Researcher: This site on the thioesterase domain-containing protein offers a strand whose backbone needs hydrogen-bond partners, amid a mix of greasy and polar side chains. How does a 63-residue minibinder satisfy both?

The target is: MVVGVVEDWFSEALNWSFQEMHLEHKLGVPTVSIECQFQSACRIGDTIDFSLTLAHLGNSSCTVHIVAQCQDRPVFDTKNILVLTELSAEALVSRPFPESYREKMKPYLEG

The starting binder is: PNVIIIQDEDTIRIIFYYDPSDSLEEILQIRDEYLLLAMSRLPGPNYIKSHLHEDYVEIFARR

The predicted pose of the binder on its target:
């Protein structure tokens, strides 16, 4: 669910699909840190609304802040750190976000 | 794999050590398996976190 929200954000807000990132750039954005607060449950059939902002934007990493709500009732709040990495590397090998994509990410910064 | 699990009534902490030369994909898959284990042993947590460090992964859950 959270992975789908991040994937949709990359595709729609950044115009950078995971397919393009993986196949053409040989990069990925694995999640290296998770901090999640659970607040309430939704019923089956309820609509869950997600908001995504950036708590932090670094050279090769970002902290996505995702809040899930069900009809204005909070469901969960999570902060996940993603690192732009080379797909074929055995260990974490980070790469800086390309400047064109970084510029598209900046409007999502909190604060 | 070297694993430390510390659990009481309200919390569970799992630390597993890995070789930094291990595949990142494998490390994160093991992380996900331990996240599920933590939620299985401490059902319905109010808070969960995980952090990747240089040679270990920490997982913590609290009621």

Modeller: Every structure here is computed, and each verdict on binding is a prediction from the modelled interface, not a measurement. The binder's third strand pairs with the target's: binder N46, I48, S50 and L52 make backbone hydrogen bonds to target F38, C36, I34 and V32, respectively. The binder's first helix meets target loop residues P30 and T31.

Researcher: Binder L24, in the helix, rests on target P30, while I48 and K49 lie against target F38 and E35. Compared with the start, does the L24R, I48V, K49L variant bind better?

Modeller: No, predicted binding declines sharply. No reliable bound arrangement emerges, so no single swap can be blamed. The start remains the parent sequence, the best design so far.

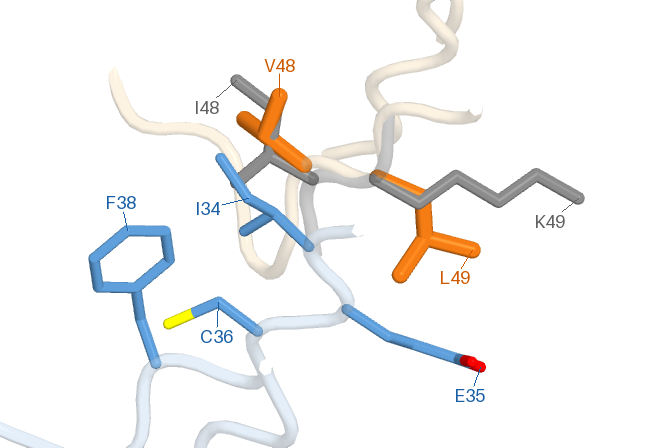
Binder I48V and K49L, overlaid on the parent's pose near target I34, E35, C36 and F38, with old side chains gray, new ones orange and target residues blue. The close-ups each come from a single predicted structure, whose polar contacts are dashed; the text counts only contacts that most of the models share.

Researcher: Binder L28, also helical, leans on target P30. Is L28E likely to strengthen binding?

Modeller: No, it probably weakens it greatly, and the variant has no dependable placement. Trading a greasy contact for a charge may be costly in this particular sequence.

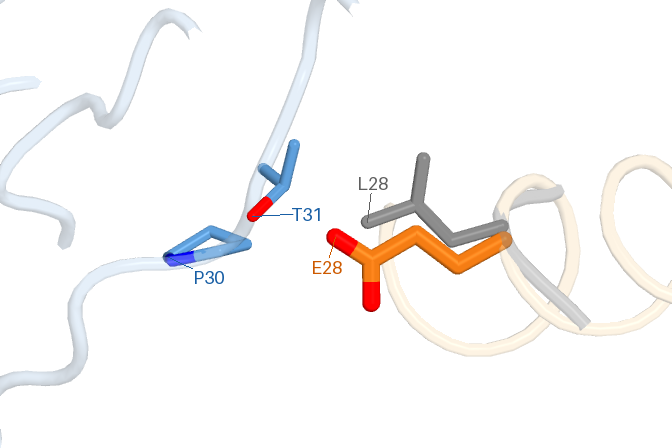
Binder L28E, overlaid on the parent's pose near target P30 and T31.

Researcher: Binder I48 pairs with target C36 and touches F38. Does I48M leave binding intact?

Modeller: Yes, predicted binding is essentially untouched. Methionine keeps both contacts, plausibly because it is also hydrophobic enough for an aromatic neighbour. The parent sequence stays.

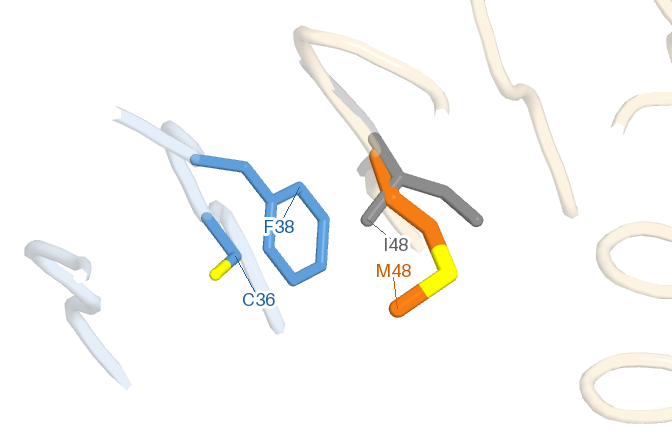
Binder I48M beside target C36 and F38.

Researcher: Binder loop residue D22 only grazes target E90. Does D22N improve on the parent sequence?

Modeller: No, modelled binding is on a par, and the swap is dropped. The contact stays marginal, so removing the charge probably relieves little repulsion.

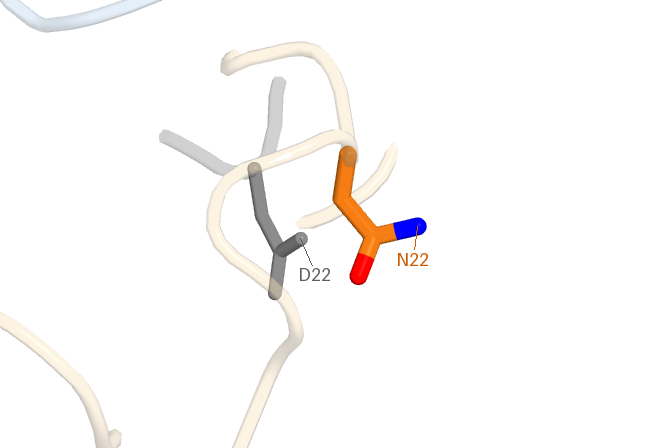
Binder D22N, with no target residue close enough to draw.

Researcher: Binder H51, in the pairing strand, hydrogen-bonds to target S33. Is H51D likely to strengthen binding?

Modeller: Yes, that is the prediction, and D51 joins the parent sequence. The bond to S33 persists. A carboxylate may suit the serine hydroxyl better, though the contacts alone do not explain the gain.

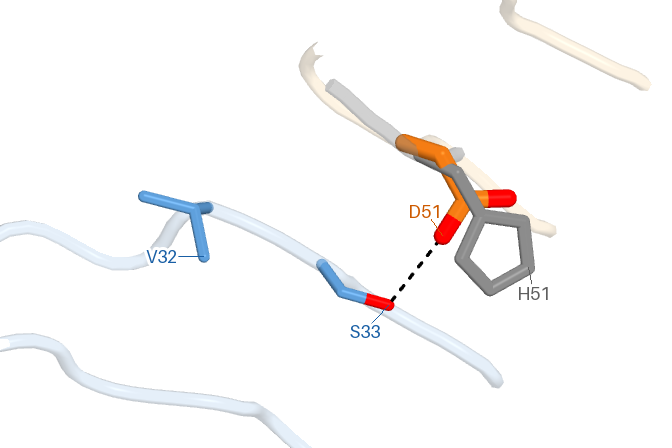
Binder H51D beside target V32 and S33.

Researcher: In the binder's helix, L28 touches target P30 and M39 has no steady partner, while strand residue N46 bonds to target Q37 and F38. Does combining L28E, M39R and N46G leave binding intact?

Modeller: Yes, and predicted binding improves, so all three carry forward. E28 still touches P30 and adds a hydrogen bond to the backbone of target T31. R39 lies against F38, and G46 keeps the backbone bond to F38 but not Q37. Binder R31 and S50 also settle against target I34. The added contacts may explain the gain, but no swap can take sole credit. L28E fares badly alone, so its effect apparently depends on context.

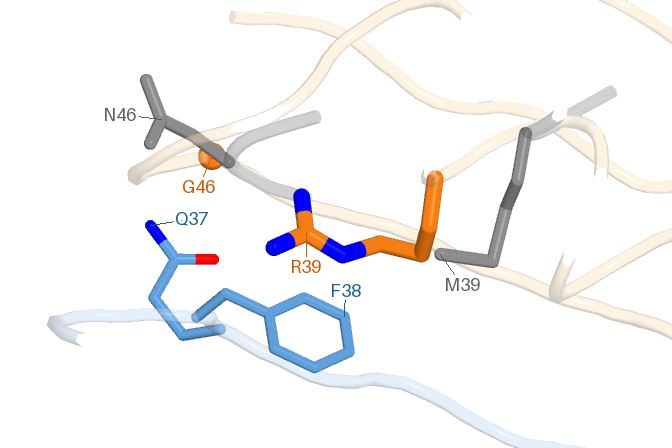
Binder N46G and M39R beside target Q37 and F38.

Researcher: Binder R31, in the helix, bonds to the backbone of target T31 and rests on I34, while K49 now only brushes target I34 and E35. Does the R31K, K49R variant bind better than the parent sequence?

Modeller: No, computed binding declines steeply. K31 keeps the hydrogen bond but loses I34, and R49 remains peripheral. The lost contact is a suspect, though this pair cannot separate the swaps.

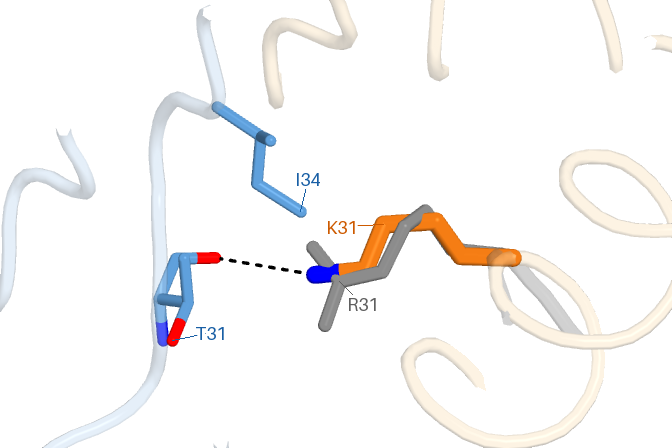
Binder R31K beside target T31 and I34.

Researcher: Binder loop residue P45 skims target F38 and Q39. Y47, in the binder's strand, hydrogen-bonds to target E35 and lies across E35 and Q37. Are P45W and Y47K together likely to strengthen binding?

Modeller: No, they probably weaken it severely, leaving no credible complex. Losing tyrosine's broad ring or replacing a rigid proline with bulky tryptophan could each be responsible.

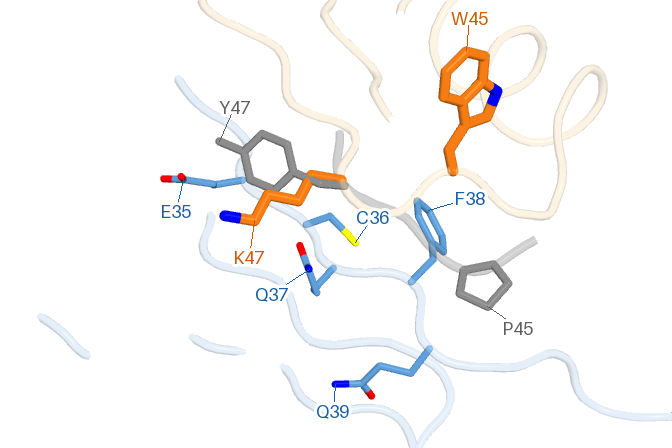
Binder Y47K and P45W, overlaid on the parent's pose along target E35 to Q39.

Researcher: Binder R31 contacts target T31 and I34, I48 contacts C36 and F38, and L52 both pairs with and leans on target V32. Do R31I, I48R and L52V leave binding intact?

Modeller: No, they badly impair predicted binding, and the binder's position becomes uncertain. Shortening two contacting side chains and charging a hydrophobic one might all contribute.

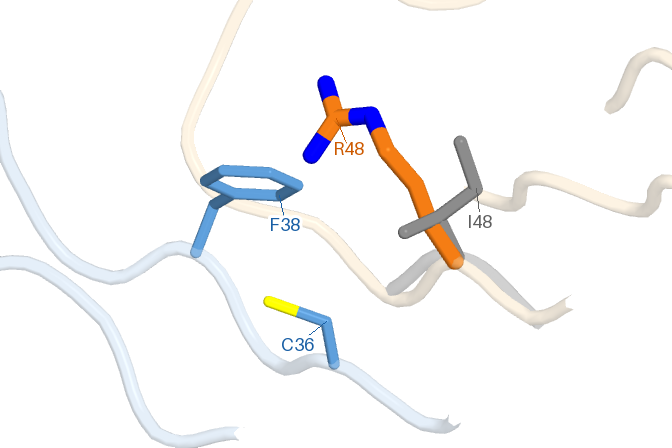
Binder I48R, overlaid on the parent's pose near target C36 and F38.

Researcher: Binder I15, in the second strand, has no lasting target contact. Does I15T improve on the parent sequence?

Modeller: No, predicted binding is level, so I15 stays. Threonine makes no steady contact either, which may be why. Elsewhere, binder G46 gains a backbone hydrogen bond to target Q37, while Y47 slips off Q37.

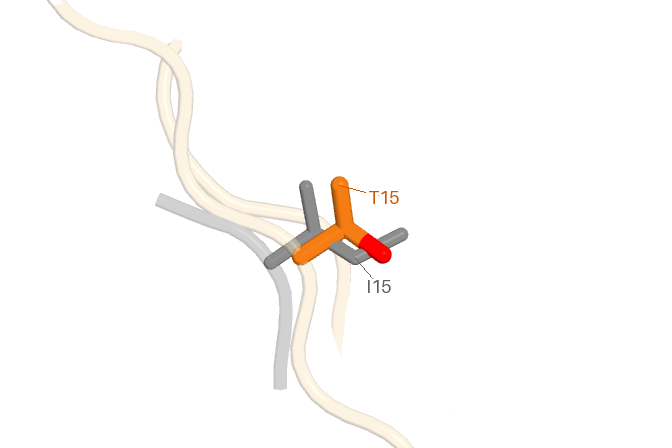
Binder I15T, with no target residue near enough to show.

Researcher: Binder I48 pairs with target C36 and sits against F38. Is I48D likely to strengthen binding?

Modeller: No, it is expected to weaken it drastically, with no trustworthy pose. A short, charged side chain probably gives up water beside the phenyl ring and gets little in return.

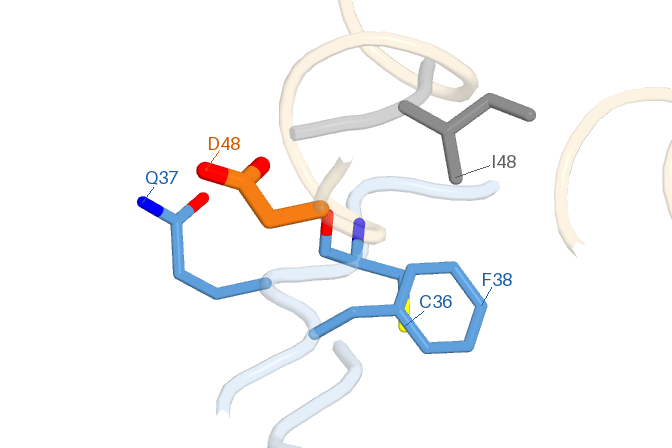
Binder I48D, overlaid on the parent's pose near target C36, Q37 and F38.

Researcher: Binder R31 holds target T31 and I34, P45 grazes F38 and Q39, and Y47 covers E35 and Q37. Do R31H, P45Y and Y47Q leave binding intact?

Modeller: No, modelled binding is heavily impaired, and no convincing complex forms. Losing arginine's reach or the ring at 47 could matter, as could the altered loop.

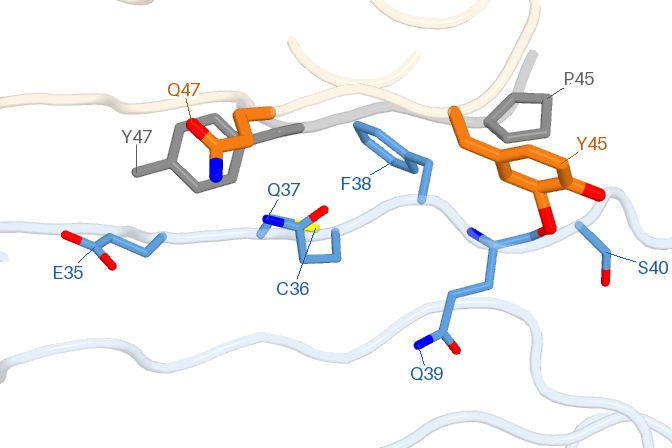
Binder Y47Q and P45Y along target E35 to S40.

Researcher: Binder K49 makes only glancing contact with target I34 and E35. Does K49R alone bind better than the parent sequence?

Modeller: No, predicted binding is comparable, so K49 stays. R49 lies against E35 and forms a salt bridge with it, while binder G46 gains a bond to target Q37 and Y47 loses its contact there. The cost of shedding water may offset the bridge.

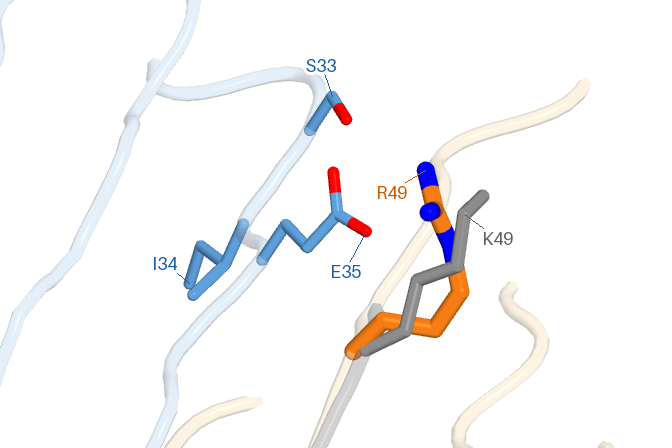
Binder K49R beside target S33, I34 and E35.

Researcher: Binder R31 spans the backbone of target T31 and residue I34. Is R31K alone likely to strengthen binding?

Modeller: No, it probably weakens it greatly. Lysine again keeps the hydrogen bond and loses I34, suggesting that arginine's longer reach and flat end supply important packing. This swap is enough to account for the earlier decline alongside K49R.

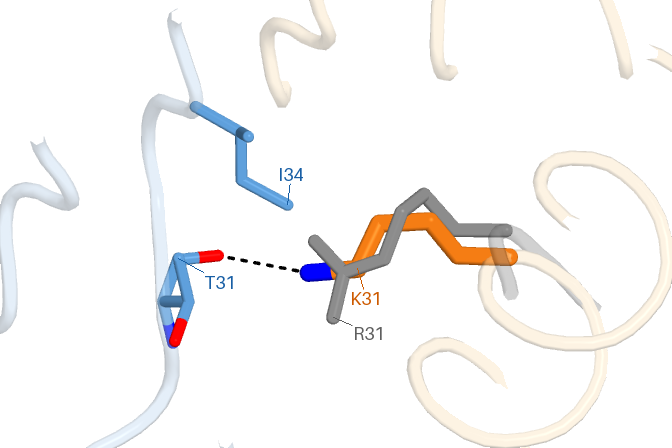
Binder R31K next to target T31 and I34.

Researcher: Binder L24 nestles against target P30 and L92, and I48 meets target C36 and F38. Do L24I and I48M leave binding intact?

Modeller: Yes, and they improve predicted binding, so both enter the parent sequence. The partners are unchanged, so a subtly better hydrophobic fit is only a guess. I48M is neutral in the starting sequence, but the background now differs, and L24I is never seen alone.

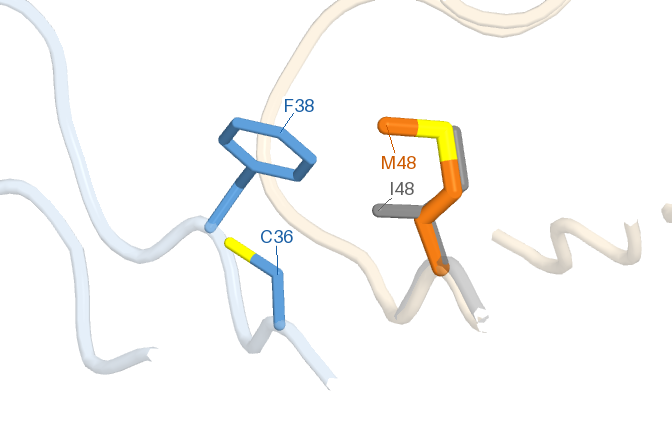
Binder I48M next to target C36 and F38.

Researcher: Binder K49 lightly touches target I34 and E35. Does K49A improve on the parent sequence?

Modeller: No, computed binding falls sharply, with no settled placement. Such faint contacts do not explain that. Since arginine is tolerated, a long, positive side chain near acidic E35 may matter.

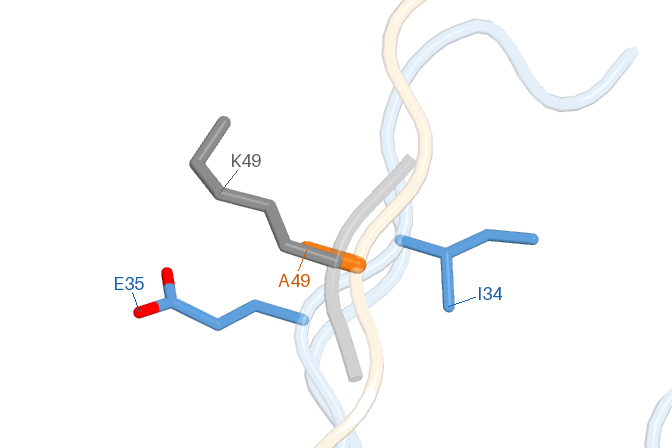
Binder K49A, overlaid on the parent's pose near target I34 and E35.

Researcher: Which design comes out best?

Modeller: The one carrying L24I, L28E, M39R, N46G, I48M and H51D, predicted to bind far better than the start, with a confidently modelled interface: PNVIIIQDEDTIRIIFYYDPSDSIEEIEQIRDEYLLLARSRLPGPGYMKSDLHEDYVEIFARR

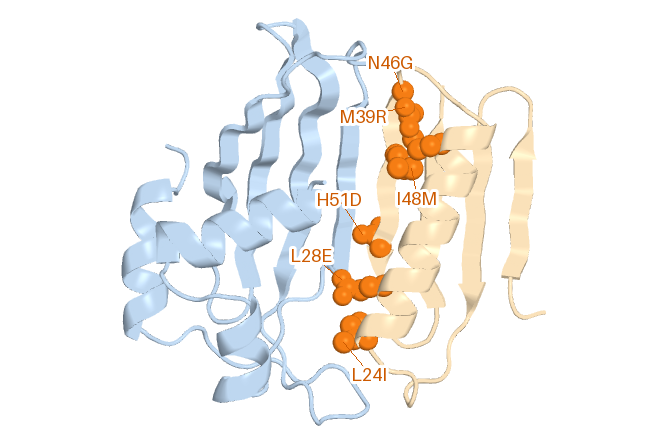
The final complex, with the target pale blue, the binder pale orange and side chains that differ from the start as orange spheres.

Researcher: What does this target want from a binder?

Modeller: The predictions favor a strand paired through binder positions 46, 48, 50 and 52. Along it, they favor isoleucine or methionine at 48 against target F38, lysine or arginine at 49 near E35, and aspartate at 51 facing S33. Binder Y47 and L52 contact target E35 and V32, though neither is changed alone.

In the helix, they favor arginine at 31, reaching target T31 and I34, and a hydrophobic residue at 24 against P30 and L92. Binder E28, R39 and G46 are supported only as a set. The predictions argue against aspartate at 48, alanine at 49 and even the seemingly conservative lysine at 31.